# Varying a nanobody against a DUF982 protein

The target was a DUF982 domain-containing protein from Rhizobiaceae.

Target sequence: MQNVPWQRPVATSVTAVSNAFEALDLLDHHWPNIKGPRFVKARYACLAALDGRESAEVARETFKDAVAEAQLN

Starting nanobody, numbered sequentially along the chain: QLQLVESGGGLVQAGGSLRLSCTASGSTNAMGWFRQGPGKEREFVAYINRSGDSTYYADSVKGRFTISRDNAKNTLYLQMNSLKSEDTAVYYCAAALGVEGIAESVWGKGTRVTVSS

Folding the sequences together gives this model.
């Protein structure tokens, strides 16, 4: 199953995010110019989850960490 | 309300090519193509960012499919080359909404592609 809806959406200051596709949109279009290591991990995990190579939960967790790193929570 | 309409699906022989289009009723952020083959779960095909300068492909289509977009026409494309029977599916367009504060992605109704051997 690819682009699986997350059981609990990740809340951000911009919007709530419910899957890897929506997460990639935020990472690519609503992120601060300075990107930390958690941004990089989240982008890779979300792309992998879209392609079925990573679980939706890992993608959600890494995205949540990136949101906190960017202070978008 | 954003609406997505796919077109360009049809019957094509293996080894052939087909170009899908998806017209959005308004501006969009990220867009993508997904597909669902007979008896299978929906799977990712390709992703493109808002500007069109960053793309990502599923391993199964890499090198054969090309995603692109024309933002002046609010249209997403999928150029499919070297088609295989395994590419038989209903292809869906997806878009992230371009309006701030909205959490949802939107999907089209799909266009059917059948690849005959």
């Amino acid at each position: 199953m690819q682009n699986v809806p997350w059981q609990r959406p990740v809340a951000t200051s911009v919007t709530a995010v419910s899957n890897a596709f929506e997460a990639l949109d935020l990472l690519d279009h609503h992120w601060p110019n300075i990107k930390g290591p958690r941004f990089v991990k989240a982008r890779y995990a979300c792309l992998a989850a879209l392609d079925g190579r990573e679980s939706a939960e890992v993608a959600r967790e890494t995205f949540k960490d990136a949101v906190a790193e960017a202070q978008l929570n | 309300q954003l609406q997505l309409v796919e077109s360009g699906g049809g019957l094509v022989q293996a080894g052939g090519s087909l170009r899908l289009s998806c017209t959005a009723s308004g501006s969009t952020n990220a867009m993508g193509w997904f597909r669902q083959g007979p008896g299978k779960e929906r799977e990712f095909v390709a992703y493109i960012n808002r500007s069109g300068d960053s793309t990502y492909y599923a391993d199964s289509v890499k090198g054969r499919f090309t995603i692109s977009r024309d933002n002046a026409k609010n249209t997403l494309y999928l150029q499919m080359n070297s088609l295989k029977s395994e590419d038989t599916a209903v292809y869906y367009c997806a878009a992230a909404l371009g309006v701030e504060g909205i959490a949802e992605s939107v999907w089209g109704k799909g266009t059917r592609v059948t690849v005959s051997s």

Every structure and every effect on binding described here came from computation, and none was measured.

## CDR3 and CDR1 against the target's Thr15 to Asp25

The first variant changed Ile102 to Val in the binder's CDR3 loop, where the isoleucine had a backbone hydrogen bond with the target's Thr15. Introduced into the starting design, the mutation produced no net change in predicted binding. Val102 had no steady partner, and the binder's Asn29 lost its hydrogen bond to the target's Asp25, so neither bond appeared decisive. The parent sequence, meaning the best design so far, stayed as it was.

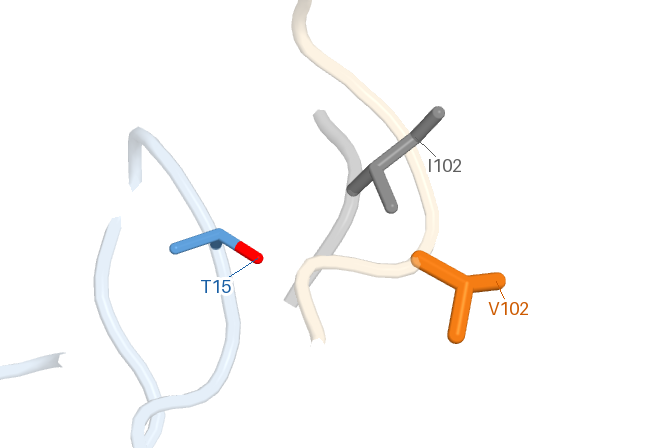
Ile102 to Val near the target's Thr15, with the old side chain in gray, the new one in orange and target residues in blue. The close-ups each come from a single predicted structure, whose polar contacts are dashed; only those that persist from model to model count as bonds in the text.

In CDR1, Ala30 lay against the target's Phe21 and Asp25, with a backbone hydrogen bond to the latter. Changing Ala30 to Met gave a predicted affinity that was severely compromised. Methionine kept those contacts and reached the target's Leu24, while the binder's Tyr47 shifted away from Phe21 and Leu24. The longer side chain probably crowded its neighbor, and alanine was retained.

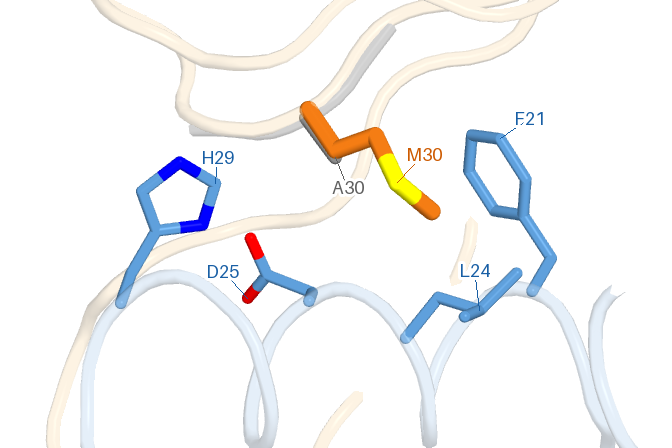
Ala30 to Met beside the target's Phe21, Leu24, Asp25 and His29.

The next variant combined Val99 to Ala with Ala103 to Gly. Val99 had no lasting contact, while Ala103 rested on the target's Thr15 and shared a backbone hydrogen bond with it. With both mutations, the modelled complex seemed more tightly bound, and this became the parent sequence.

Ala99 still had no steady partner, and Gly103 only grazed the target, but the binder's Ile102 now packed against the target's Val14 and His30. A more flexible loop may have let it settle there, although neither mutation could be credited alone.

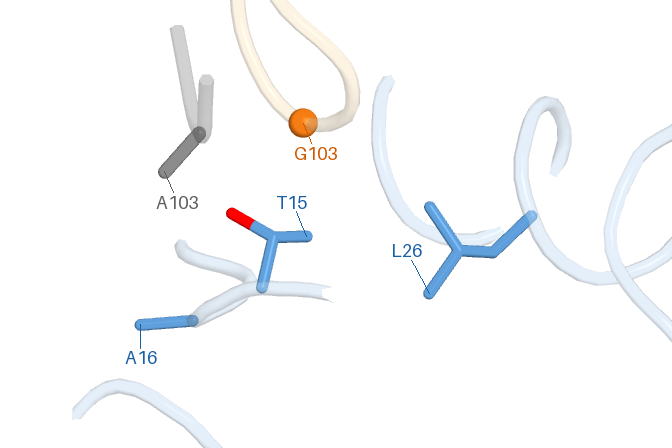
Ala103 to Gly near the target's Thr15, Ala16 and Leu26.

Leu97, also in CDR3, only brushed the target's Asp25. Introduced into the parent sequence, Leu97 to Gly produced a gain in predicted binding and was carried forward. Glycine touched Asp25 just as lightly, but the binder's Ala96 gained packing against the target's Phe21, and its Ser105 gained a backbone hydrogen bond to the target's Glu22. Removing a poorly engaged side chain perhaps let the loop sit closer, outweighing the contacts that the binder's Asn29 lost with Asp25.

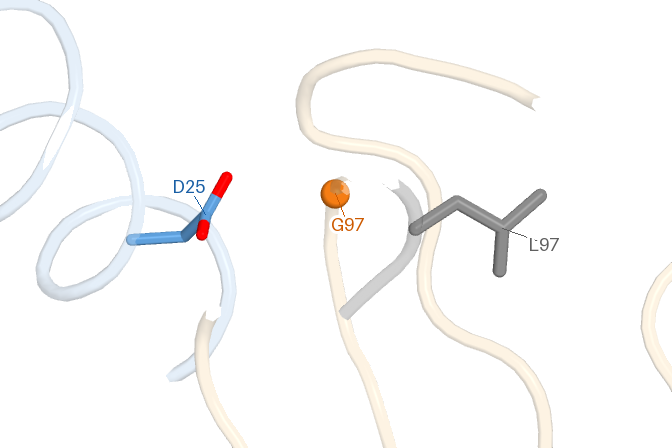
Leu97 to Gly beside the target's Asp25.

The binder's Glu104 made slight contact with the target's Glu22. With Glu104 changed to Ile, the modelled complex seemed more tightly bound, and the mutation joined the parent sequence. Isoleucine only skimmed the target's Thr15 and Glu22. Nearby, the binder's Ile102 reached the target's Leu26, and Gly103 gained a backbone hydrogen bond to the target's Asp25 as Ala30 lost its own. A plausible reason for the gain was the removal of a negative charge beside an acidic helix.

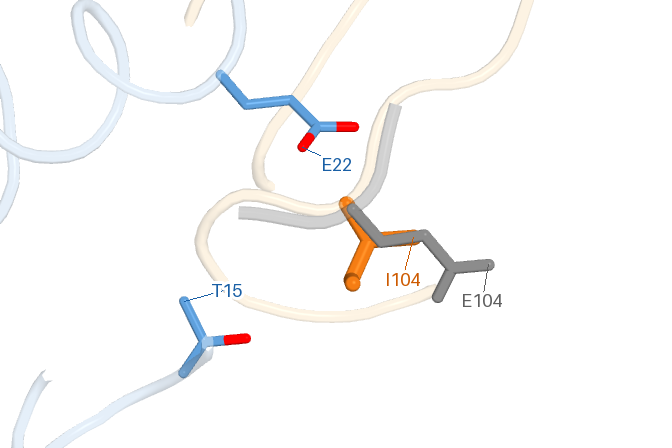
Glu104 to Ile near the target's Thr15 and Glu22.

## The CDR2 flanks and CDR1 against the target's helices

Tyr56, on the far flank of CDR2, packed against the target's Leu47 and hydrogen-bonded to its Arg53. Changing Tyr56 to Ile gave a computed affinity that was compromised, so tyrosine stayed. Isoleucine preserved the Leu47 contact, but its side chain could not form a hydrogen bond. Losing that bond without finding another partner may explain the decline.

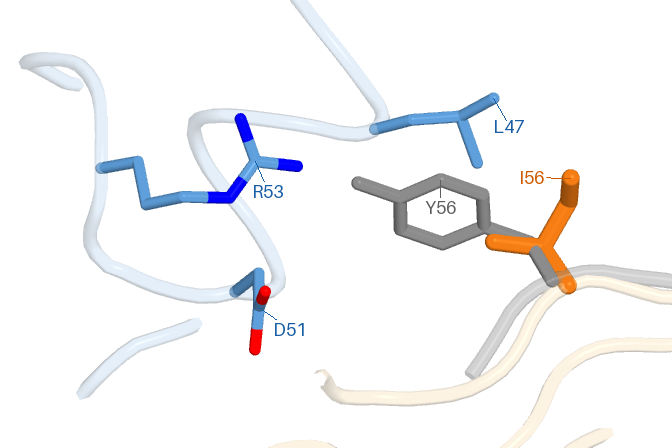
Tyr56 to Ile with the target's Leu47, Asp51 and Arg53.

Another variant took Ala30 to Val, where alanine still sat against the target's Phe21 and Asp25. Introduced into the parent sequence, it produced a large loss in predicted binding and was dropped. Valine added contact with the target's Leu24, but the binder's Ala96 came away from Asp25 and its Ser105 from Phe21. As with methionine, extra bulk at this position seemed to disturb the packing around it.

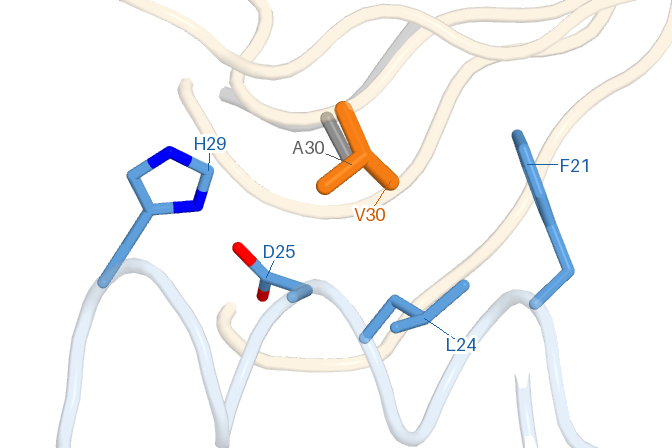
Ala30 to Val among the target's Phe21, Leu24, Asp25 and His29.

Tyr47, at the start of CDR2, lay against the target's Phe21 and Leu24 and hydrogen-bonded to its Asp28. Introduced into the binder, Tyr47 to Met gave a much lower predicted affinity and was not kept. Methionine reached both hydrophobic residues but made no bond to Asp28. A flexible chain was probably a poor substitute for a rigid ring with a polar tip.

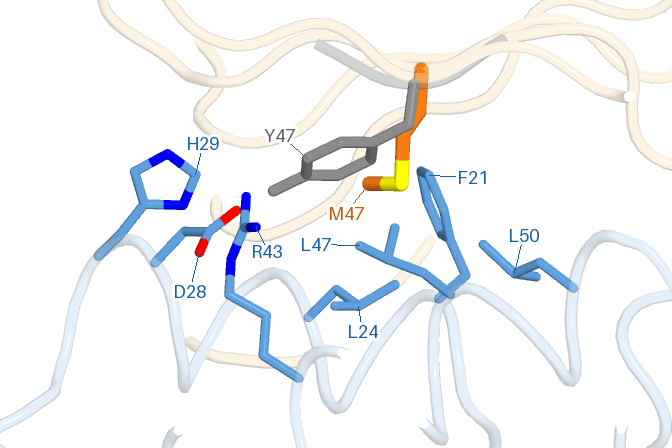
Tyr47 to Met with target residues including Phe21, Leu24 and Asp28.

Tyr56 to Trp placed a larger ring where tyrosine had met the target's Leu47 and Arg53. With this mutation, the modelled complex seemed just as tightly bound, and the parent sequence was unchanged. Tryptophan lost the hydrogen bond to Arg53 but packed against the target's Tyr44 as well as Leu47. That added surface may have supplied the compensation that isoleucine lacked.

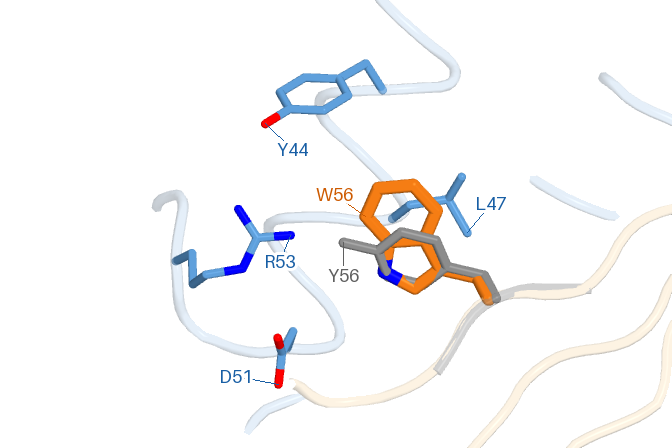
Tyr56 to Trp beside the target's Tyr44, Leu47, Asp51 and Arg53.

## The end of CDR3 around the target's Glu22

Ile104 to Met and Ser105 to Asn were made together. Ile104 lightly touched the target's Thr15 and Glu22, whereas Ser105 packed against its Phe21 and Glu22 and held Glu22 through both backbone and side-chain hydrogen bonds. The pair produced a large loss in computed binding and was set aside. Met104 had no stable contact, and Asn105 kept the packing but neither bond. The missing bonds were a likely cause, though the two mutations were not tested separately.

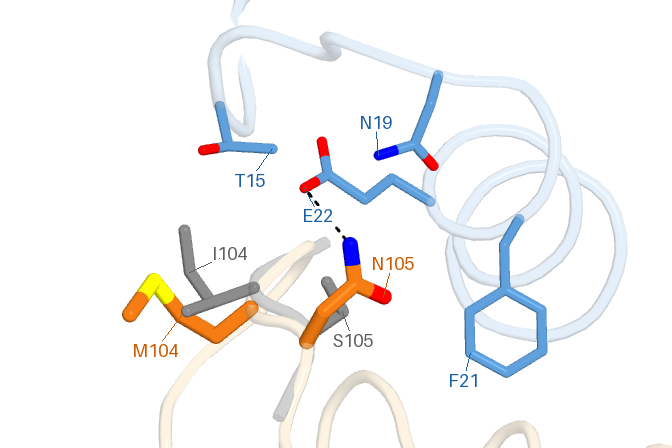
Ile104 to Met and Ser105 to Asn near the target's Thr15, Asn19, Phe21 and Glu22.

Ile102 to Asn was then paired with Ser105 to Gly. Ile102 lay on the target's Val14, Leu26 and His30, and Ser105 on its Phe21 and Glu22. Together the mutations gave a predicted affinity that was badly compromised, and neither was retained. Asn102 merely grazed the target's Thr15, while Gly105 kept only the backbone bond to Glu22. Hydrophobic packing and a side-chain hydrogen bond had gone at once, and either loss could have contributed.

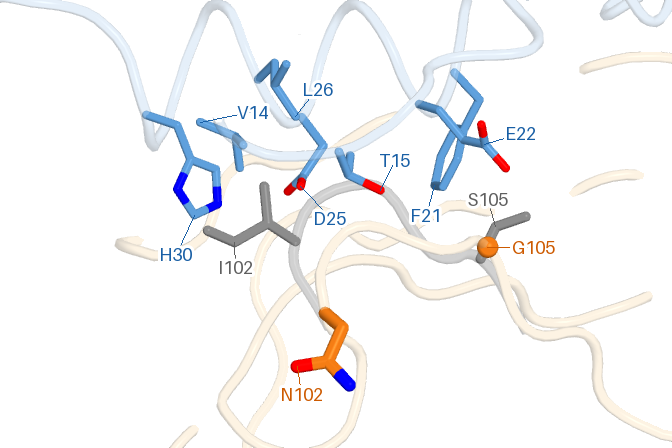
Ile102 to Asn and Ser105 to Gly with target residues including Val14, Phe21, Glu22, Leu26 and His30.

## The CDR2 flanks and their charged partners

Tyr47 to Phe removed only the hydroxyl from the binder residue that touched the target's Phe21, Leu24 and Asp28. With this mutation, the modelled complex seemed more loosely bound, so tyrosine remained. The ring still packed against Phe21 and Leu24, and only the Asp28 hydrogen bond disappeared. This suggested that the bond mattered, while the larger loss with methionine pointed to a separate contribution from the ring.

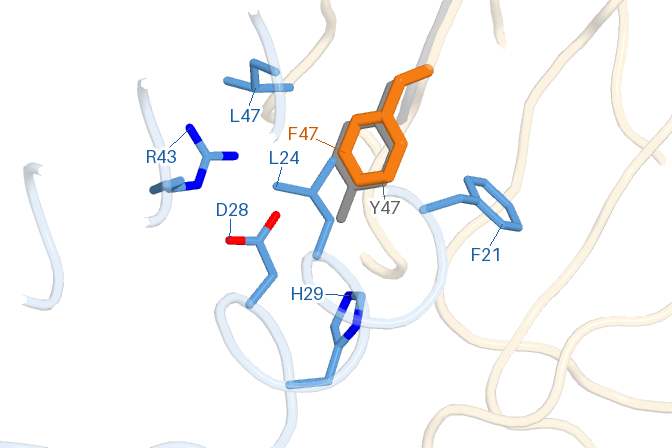
Tyr47 to Phe with target residues including Phe21, Leu24 and Asp28.

Tyr56 to Asn put a small polar residue in place of the ring that contacted the target's Leu47 and Arg53. Introduced into the parent sequence, it produced no net change in predicted binding and was not adopted. Asparagine still touched Leu47 and hydrogen-bonded to the target's Arg43 instead of Arg53. The position apparently did not need an aromatic ring, provided that another interaction accompanied the Leu47 contact.

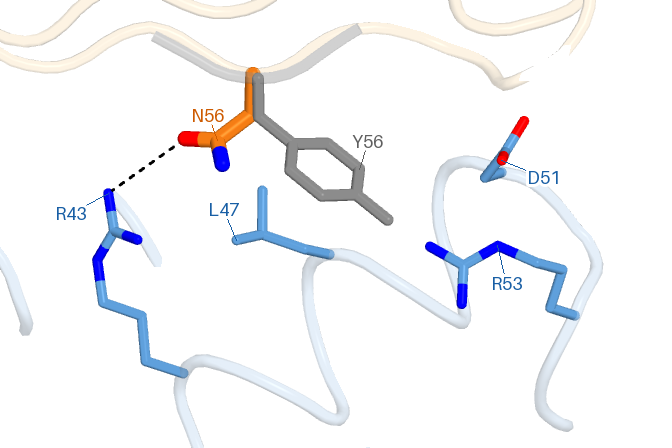
Tyr56 to Asn beside the target's Arg43, Leu47, Asp51 and Arg53.

## CDR3 across the target's Val14 and Phe21

The binder's Ile102, resting on the target's Val14, Leu26 and His30, was next changed to Pro. This gave a computed affinity that was conserved, and the parent sequence kept isoleucine. Proline held on to Val14 and His30 but not Leu26, and the binder's Ser105 lost its backbone bond to the target's Glu22. The compact nonpolar ring perhaps covered enough of the patch to serve equally well.

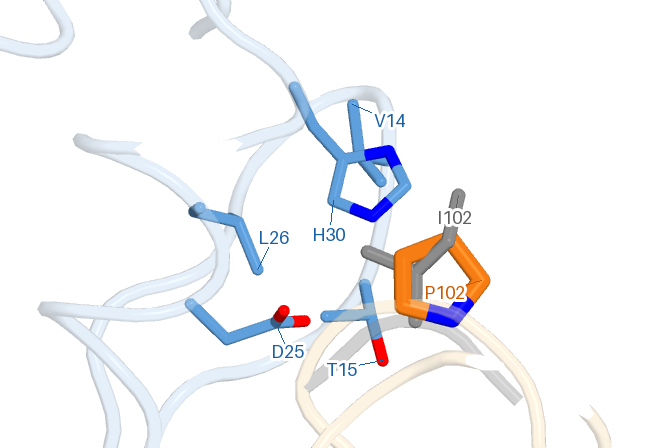
Ile102 to Pro with target residues including Val14, Leu26 and His30.

Ala96, early in CDR3, was tucked against the target's Phe21 and Asp25. With Ala96 changed to Asn, the modelled complex seemed far more loosely bound, and the variant was discarded. Asparagine retained Asp25 but lost Phe21, and the binder's Gly103 lost its backbone bond to Asp25. Contacts with the target's Met1 and Gln2 also suffered. A larger, polar group probably fitted poorly beside the aromatic ring and shifted the binder.

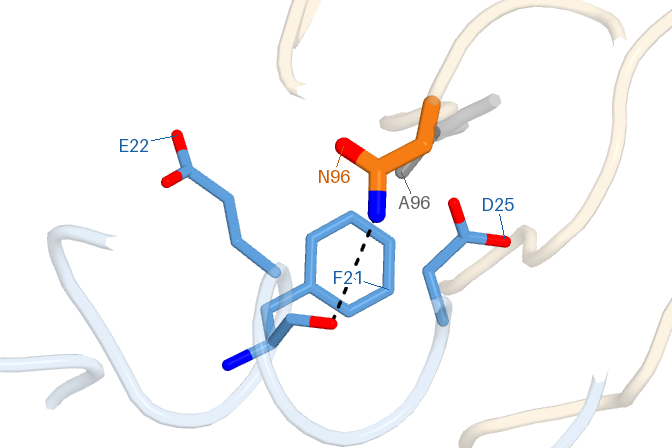
Ala96 to Asn beside the target's Phe21, Glu22 and Asp25.

Ile102 to Lys brought a positive charge to the position that covered the target's Val14, Leu26 and His30. In the parent sequence, it produced a loss in predicted binding and was not carried forward. Lysine found no steady partner, and the binder's Ala30 lost contact with the target's Phe21. Compared with proline, a charged side chain seemed ill suited to this largely nonpolar patch.

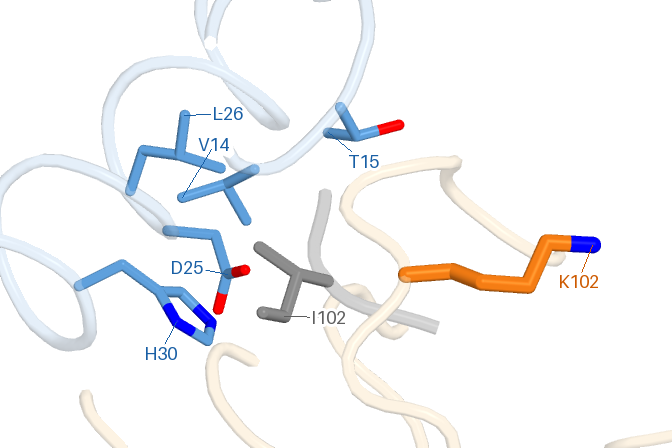
Ile102 to Lys with target residues including Val14, Leu26 and His30.

## CDR1 and CDR2 around the target's Phe21

Ala30 to Leu was combined with Met31 to Val. Ala30 packed against the target's Phe21 and Asp25, and Met31 had only a glancing contact with Phe21. Introduced into the binder, the pair gave a sharply reduced predicted affinity and was dropped. Val31 remained marginal, while Leu30 extended to the target's Leu24 and His29. The binder's Tyr47 and Ser105 both lost their packing against Phe21. This resembled the crowding inferred for other large residues at position 30, although Val31 may have played a part.

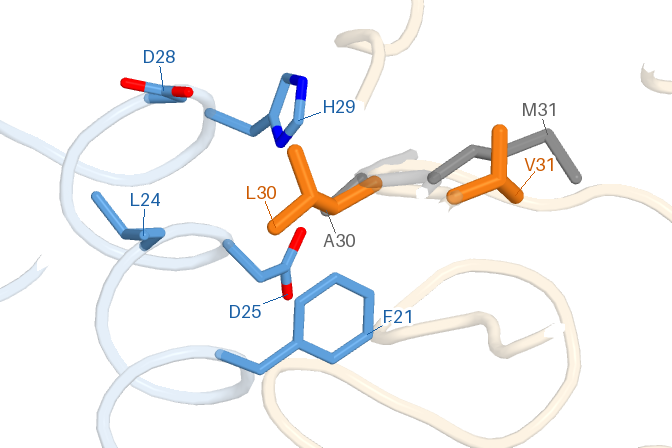
Ala30 to Leu and Met31 to Val near the target's Phe21, Leu24, Asp25, Asp28 and His29.

Tyr47 to Ala shortened the binder side chain that met the target's Phe21, Leu24 and Asp28. With this mutation, the modelled complex seemed much more loosely bound, and tyrosine was kept. Alanine scarcely reached Phe21, and the binder's Ser54 and Tyr56 lost their original hydrogen bonds, though Tyr56 found the target's Arg43. Removing both ring and hydroxyl probably left a gap that neighboring residues could not fill.

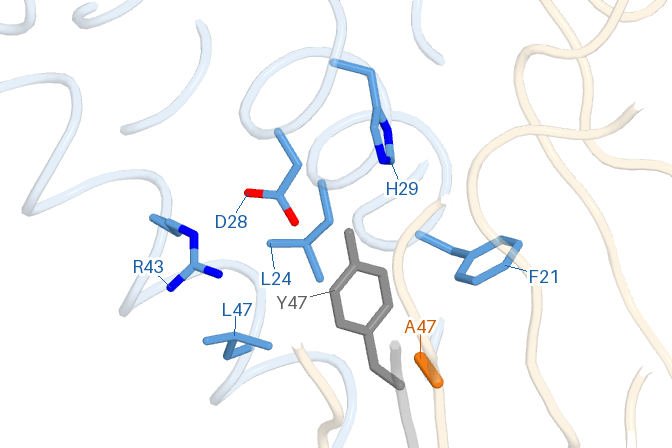
Tyr47 to Ala with target residues including Phe21, Leu24, Asp28 and Arg43.

## The whole interface

The best design carried Leu97 to Gly, Val99 to Ala, Ala103 to Gly and Glu104 to Ile, all in CDR3, and was predicted to bind far better than the starting nanobody.

Final sequence: QLQLVESGGGLVQAGGSLRLSCTASGSTNAMGWFRQGPGKEREFVAYINRSGDSTYYADSVKGRFTISRDNAKNTLYLQMNSLKSEDTAVYYCAAAGGAEGIGISVWGKGTRVTVSS

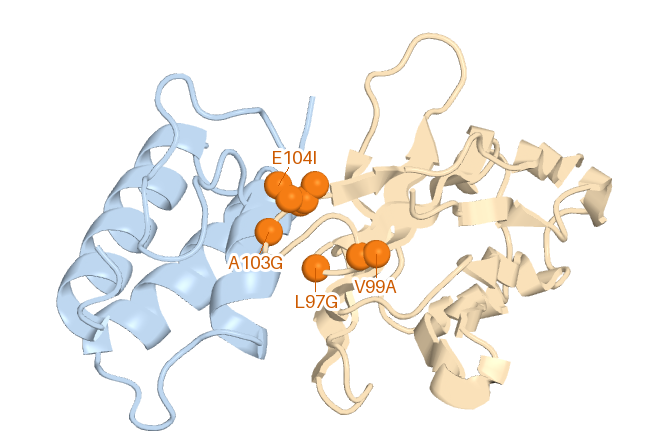
The final complex, with the target in pale blue, the binder in pale orange and side chains that differ from the start as orange spheres.

The predictions favored a close fit around the target's Phe21 and the acidic residues of its helix. On the binder, that meant alanine at positions 30 and 96, and tyrosine at 47 to pack against the target's Phe21 and Leu24 while bonding to its Asp28. Serine at binder position 105 appeared well matched to the target's Glu22, although it was only changed alongside other residues.

Two binder positions allowed more choice. Position 102 suited a nonpolar residue such as isoleucine or proline against the target's Val14 and His30. Position 56 accepted tyrosine, tryptophan or asparagine, each of which paired contact with the target's Leu47 with a further interaction.

Elsewhere in CDR3, the predictions favored glycine at 97, small residues at 99 and 103 taken together, and uncharged isoleucine over glutamate at 104. These residues had little side-chain contact with the target and seemed to help their neighbors engage it. The changes to avoid were added bulk at 30, a larger polar residue at 96, lysine at 102, isoleucine at 56, and loss of either the ring or the hydroxyl at 47.